A tryptophan, the bulkiest of the amino acids, sat among threonines and a methionine in one helix of the target, a DUF1601 domain-containing protein from Coxiella burnetii. The design set against it was an 80-residue helical minibinder. Every structure and effect described here was predicted, and none rests on a binding measurement.

Target sequence: MGFNIFLIPIQCAIAKNVERLNPQGIANTLWTLATMNVRRRELEVQGLSDRLLDAVYYNAEQFNSQDIANTLWALAAMGMRWRELEEQGLSDRLLPRLKFF

Starting binder: MNEEQKEVLGALNKFKPLAKAALKNPKLSPKKRKEAKEDVELLKETIKEFKKNPSDKKVYKRAYRVGEKSSKIVLEGLGV

Co-folded model of the target and the binder:
Amino acid sequence: MGFNIFLIPIQCAIAKNVERLNPQGIANTLWTLATMNVRRRELEVQGLSDRLLDAVYYNAEQFNSQDIANTLWALAAMGMRWRELEEQGLSDRLLPRLKFF
Amino acid sequence: MNEEQKEVLGALNKFKPLAKAALKNPKLSPKKRKEAKEDVELLKETIKEFKKNPSDKKVYKRAYRVGEKSSKIVLEGLGV
């Protein structure tokens, strides 16, 4: 409870800046949110879920393998299922670059 | 360890990998990178002290100060 006061400003800064993130920034942002235990419902209430998924979609070709792994881990940790990623077209954008994932 | 102490330790442990990742941002100035490295070492020391003596008021105050510094490092590393 007491340390959430330091995590909230990080969340707010992310919400203000999603569309300006470069590819590494997008992957790092998702990893950060998952590490902070931000849940999928919280992202949806804030309107961030679709914005972050769009950012991944339009920047996926520029992700290196670490960015892809971090992104997939983070999405899963926050409650996104593979079927939802397929429906958003993200599996097609990410899987060819994984090679062995 | 009580619930509050567990939450403080948990947050400090989350900041450690987050702050280390922030140091990999090539856009940090040399001055900010040096300051962030020093703050990461302080964070590691603070985690150690908190595990040893989580009820000490001085250790608790340091944990909050270090938490604030660590959150700023994470923000700088994200580029936001």
């Amino acid at each position: 409870m007491g340390f959430n006061i330091f995590l909230i400003p990080i969340q707010c800064a992310i919400a203000k800046n999603v569309e300006r993130l470069n590819p590494q920034g997008i992957a790092n942002t998702l990893w950060t949110l998952a590490t902070m235990n931000v849940r999928r419902r919280e992202l949806e209430v804030q309107g961030l879920s679709d914005r972050l998924l769009d950012a991944v979609y339009y920047n996926a070709e520029q992700f290196n393998s670490q960015d892809i792994a971090n992104t997939l881990w983070a999405l899963a940790a926050m409650g996104m299922r593979w079927r939802e990623l397929e429906e958003q077209g993200l599996s097609d954008r990410l899987l060819p670059r994984l090679k062995f994932f | 360890m009580n619930e509050e102490q567990k939450e403080v330790l948990g947050a400090l442990n989350k900041f450690k990998p987050l702050a280390k990742a922030a140091l990999k941002n090539p856009k940090l100035s040399p001055k900010k990178r040096k300051e962030a490295k020093e703050d990461v070492e302080l964070l590691k020391e603070t985690i150690k002290e908190f595990k040893k003596n989580p009820s000490d008021k001085k250790v608790y105050k340091r944990a909050y100060r270090v938490g604030e510094k660590s959150s700023k490092i994470v923000l700088e590393g994200l580029g936001v």

The starting binder, which served as the current lead until something bettered it, had no reliable pose on the target, so no contacts could be assigned to its residues. The first candidate, L18->A/Y64->M/E68->A, trimmed a leucine in binder helix 1 and replaced a tyrosine and a glutamate in helix 3. Predicted affinity fell. The pose remained uncertain, leaving no contacts to explain why.

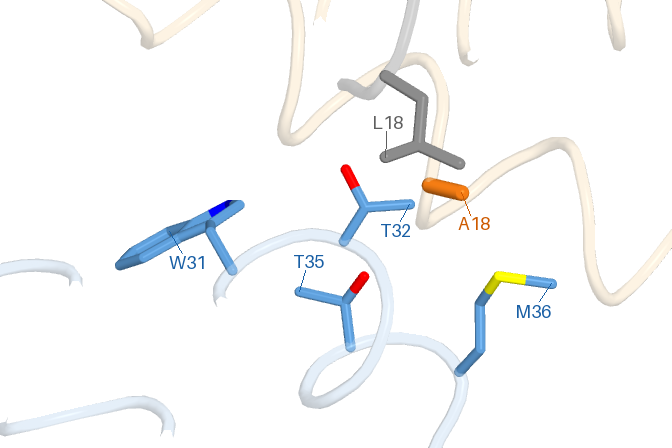
L18->A beside target W31, T32, T35 and M36; in the close-ups, old side chains are gray, new ones orange and target residues blue. The close-ups each come from a single predicted structure, whose polar contacts are dashed; only those that persist from model to model count as bonds in the text.

K14->N/E68->W/S71->W removed a positive charge from helix 1 and put two large aromatic rings on helix 3. This was a poorer predicted binder. Tryptophan offers much surface to bury, but no dependable docking emerged.

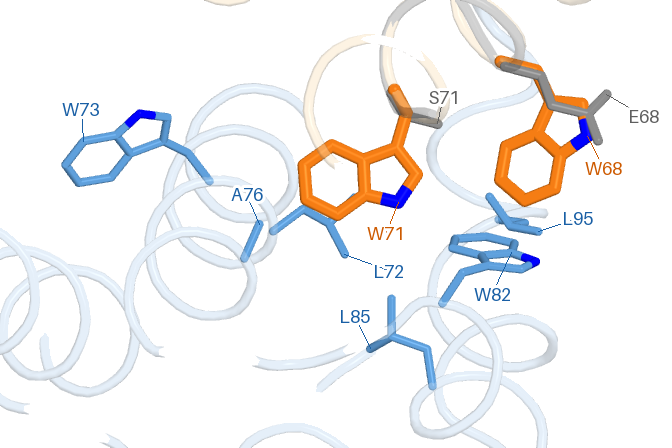
S71->W and E68->W near target W73, A76 and W82, with the old binder laid onto the new pose.

V8->L/L18->A/Y64->I adjusted the size of two aliphatic residues in helix 1 and traded the helix 3 tyrosine for a branched side chain. The modelled interface deteriorated, and its geometry stayed unresolved.

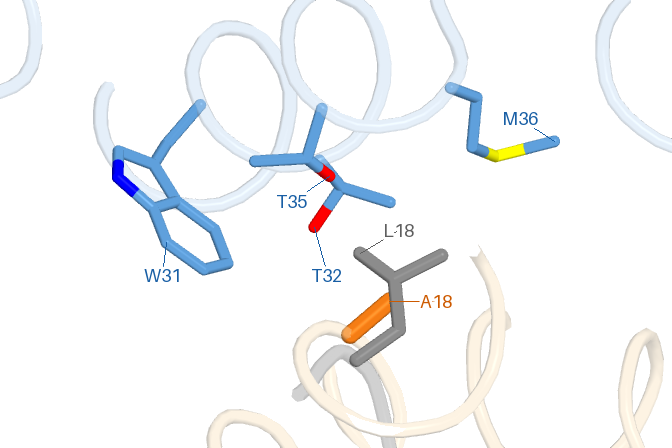
L18->A with target W31, T32, T35 and M36.

E68->N, on its own, exchanged an acid for a shorter, neutral amide. Predicted affinity dropped, and the binder still had no settled position.

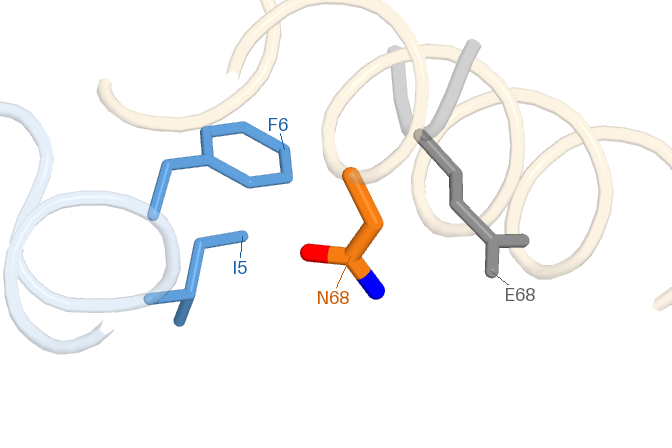
E68->N beside target I5 and F6.

A11->Y/K14->L/Y64->V added an aromatic ring and a leucine to helix 1 while shrinking position 64. The result was a poorer predicted binder. Extra hydrophobic bulk on helix 1 had not, in this combination, defined a binding mode.

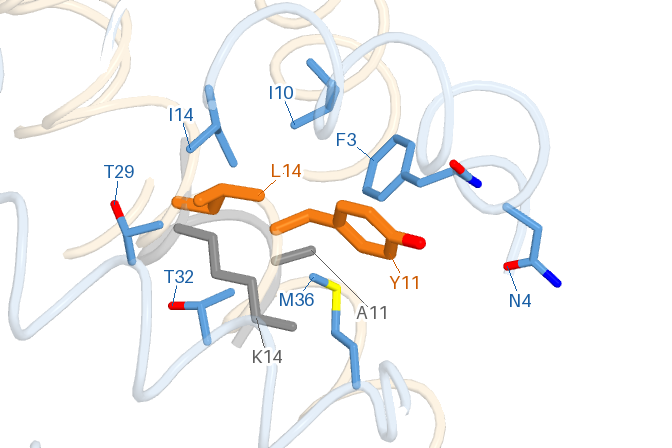
K14->L and A11->Y near target F3, N4, I10 and M36, with the old binder laid onto the new pose.

E7->N neutralized a glutamate near the start of helix 1. The modelled interface deteriorated, with no trustworthy contacts to suggest a cause.

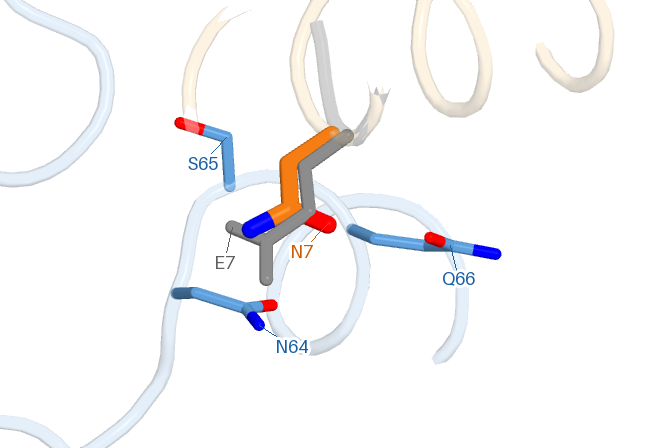
E7->N near target N64, S65 and Q66, with the old binder laid onto the new pose.

K14->H/F15->N/Y64->W put polar side chains at neighbouring helix 1 positions and enlarged the ring at 64. Predicted affinity declined. Giving up a hydrophobic phenylalanine may have contributed, but the pose was too uncertain to tell.

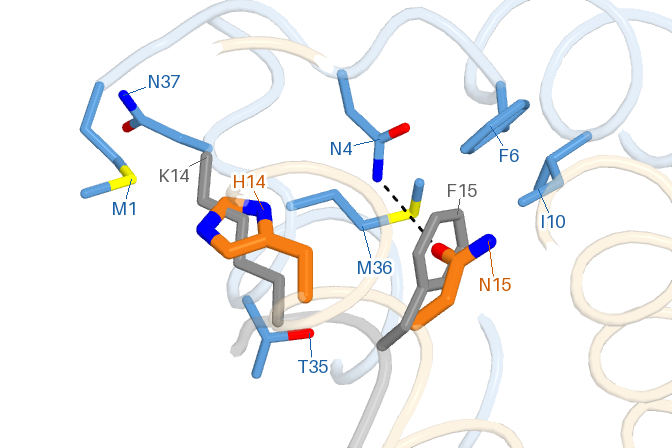
F15->N and K14->H near target N4, F6, I10 and M36.

F15->M replaced the same phenylalanine with a flexible side chain that was still hydrophobic. Predicted affinity was essentially unchanged. The docking was no clearer, and the substitution was not kept.

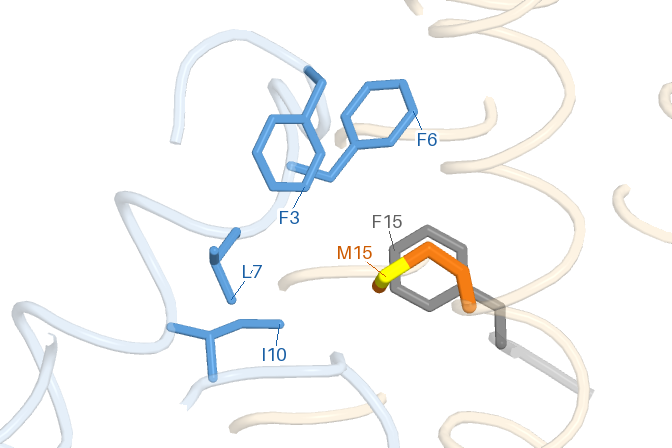
F15->M with target F3, F6, L7 and I10.

L12->Q turned a helix 1 leucine into a polar residue of similar size. It made a poorer predicted binder, again without a secure pose. The loss of nonpolar surface was a possible reason.

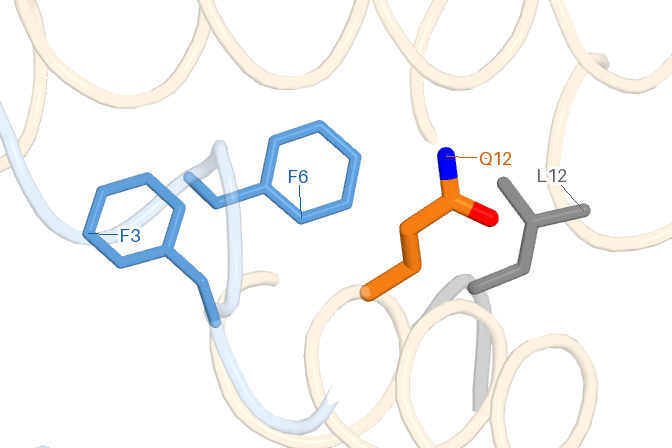
L12->Q beside target F3 and F6.

E7->F swapped the helix 1 glutamate for an aromatic ring. The modelled interface deteriorated. Like asparagine at this position, phenylalanine left the binder's placement in doubt.

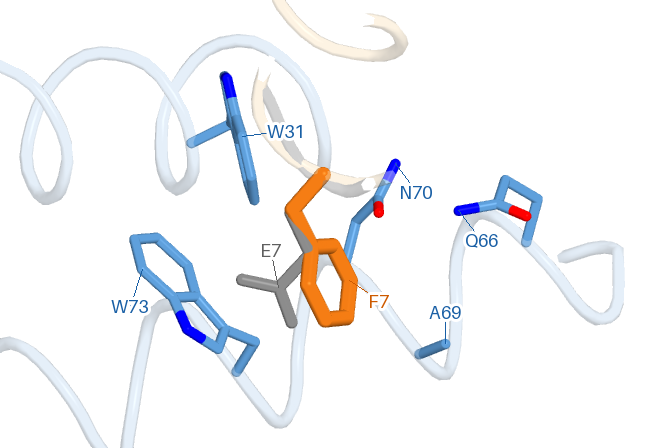
E7->F near target W31, Q66, N70 and W73, with the old binder laid onto the new pose.

K14->P replaced the long, charged lysine in helix 1, which likewise had no assignable partner, with a compact ring. Predicted affinity rose sharply, and this candidate became the current lead. A well-defined pose appeared, with binder P14 resting against target T35. Binder helix 1 lay across target N4, F6 and the W31 to M36 stretch, while helix 3 met target I10 and A13.

Proline usually disturbs a helix because it restricts the backbone and lacks an amide hydrogen. Here it may have shaped helix 1 to fit while offering a small nonpolar surface to the threonine. Asparagine, leucine and histidine had brought no such gain, although each had been accompanied by other substitutions.

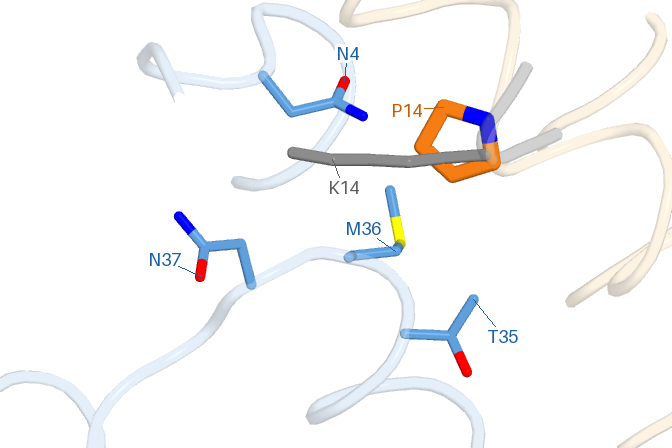
K14->P with target N4, T35, M36 and N37.

Next came A11->L/K27->S/S71->V. In the current lead, binder A11 lay against target N4 and F6, with a backbone hydrogen bond to N4. The loop residue K27 grazed target N22, and S71 touched target I10. The modelled interface deteriorated severely, and the defined pose was lost. Both small residues may have occupied spaces too tight for their replacements, but no single substitution could be blamed.

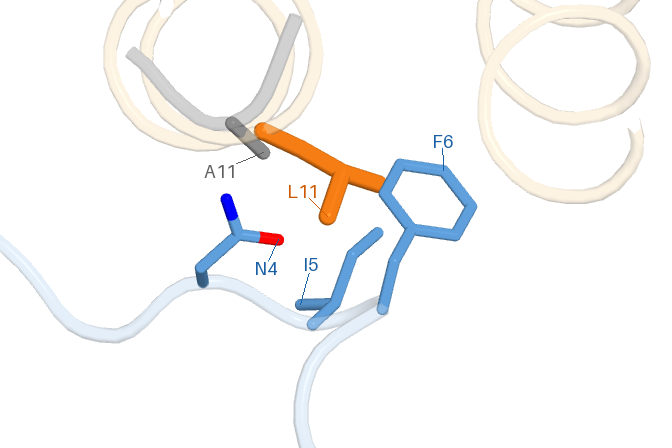
A11->L near target N4, I5 and F6, with the variant laid onto the earlier design's pose.

A21->I/V74->I/L75->A altered an alanine that sat against target W31, a valine that only brushed target T32, and a leucine that covered target I10 and A13. This was a far poorer predicted binder, with no reliable docking. Isoleucine may have crowded the tryptophan, or alanine at 75 may have left a hydrophobic patch uncovered.

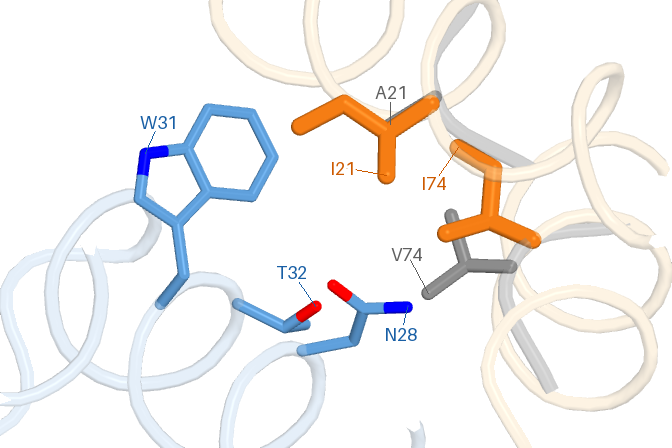
A21->I and V74->I near target N28, W31 and T32, with the variant laid onto the earlier design's pose.

L18->S/A21->F/V74->H revisited positions 21 and 74 and also changed the leucine that nestled among target W31, T32, T35 and M36. Predicted affinity fell steeply, and the pose again became indeterminate. Serine probably could not fill the leucine's space. A larger residue at 21 had also now featured in both large losses involving that position, although never alone.

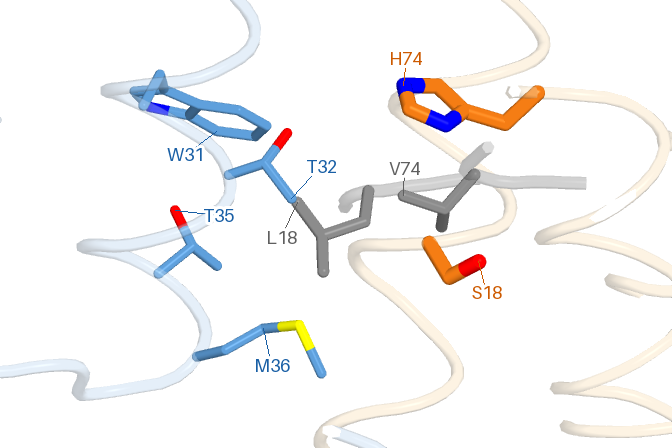
L18->S and V74->H near target W31, T32, T35 and M36, with the variant laid onto the earlier design's pose.

In A19->V/K27->D/V80->I, the helix 1 alanine had no lasting target contact, the lysine only skimmed target N22, and the terminal valine leaned on target A13 and N17. The modelled interface improved, and all three substitutions passed into the current lead. Binder I80 kept the valine's partners and also reached target I14 and L21, whereas V19 and D27 made no consistent contact. Fuller coverage of that hydrophobic patch was a plausible cause, though it was not tested separately. The gain came despite the loss of binder A11's hydrogen bond to target N4 and of binder L78's contact with target T32.

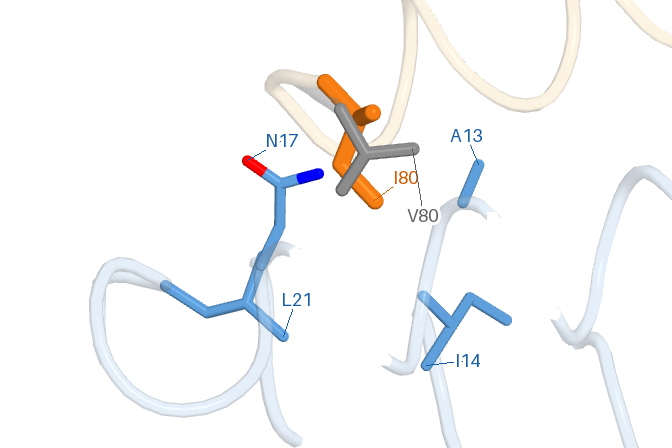
V80->I with target A13, I14, N17 and L21.

E7->N/Y64->I/E68->N changed residues facing the target's N-terminal end. Binder E7 had glanced off target F3, Y64 had lain against target I5, and E68 had scarcely reached target F6. Predicted affinity rose, and this candidate became the current lead. Binder N7 met target G2 and hydrogen-bonded to its backbone, N68 settled against target F6, and I64 only grazed target I5 and F6. Elsewhere, binder L78 regained target T32, while binder F15 lost target M36.

Short, neutral amides may have suited this largely nonpolar region better than glutamates did, but the credit could not be divided. Each asparagine alone had lowered the starting binder's predicted affinity, which suggested that their value depended on an established pose or on their companions.

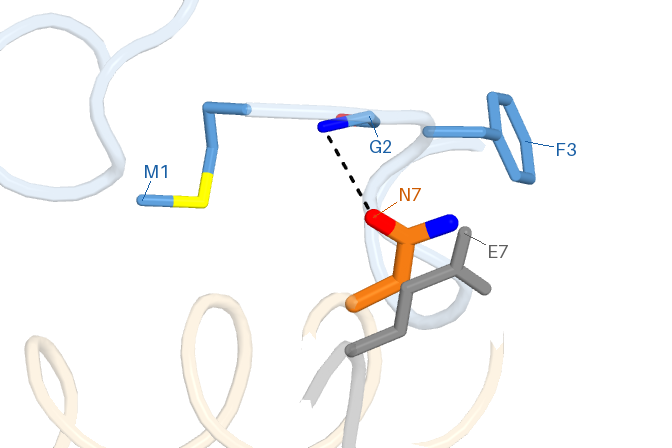
E7->N with target M1, G2 and F3.

The best design overall therefore carried E7->N/K14->P/A19->V/K27->D/Y64->I/E68->N/V80->I. It was a far better predicted binder than the start, with a confidently modelled interface.

Final binder: MNEEQKNVLGALNPFKPLVKAALKNPDLSPKKRKEAKEDVELLKETIKEFKKNPSDKKVYKRAIRVGNKSSKIVLEGLGI

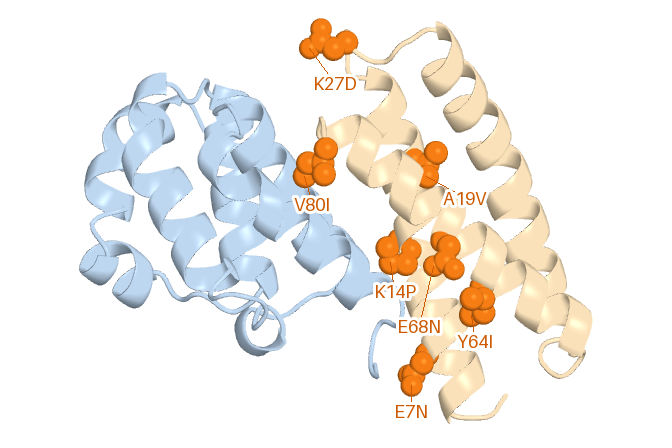
The whole final complex, with the target pale blue, the binder pale orange and side chains that differ from the start as orange spheres.

The predictions favored a mostly nonpolar, closely fitted face on this target. The clearest preference was for proline at binder position 14, against target T35 and M36. Beside it, the best design kept leucine at 18 across target W31, T32, T35 and M36, and a small alanine at 21 against the tryptophan. Target F6 and I10 were covered by hydrophobic binder residues L12, F15 and L75, together with the small A11 and S71. Binder L78 lay on target N28, T29 and T32, and isoleucine at 80 reached target I14 and L21. Once the pose was established, the predictions also favored the combination of asparagines at 7 and 68 with isoleucine at 64.

The changes to avoid, on the evidence of combined substitutions only, were enlarging binder positions 11, 21 and 71 and cutting back the leucines at 18 and 75.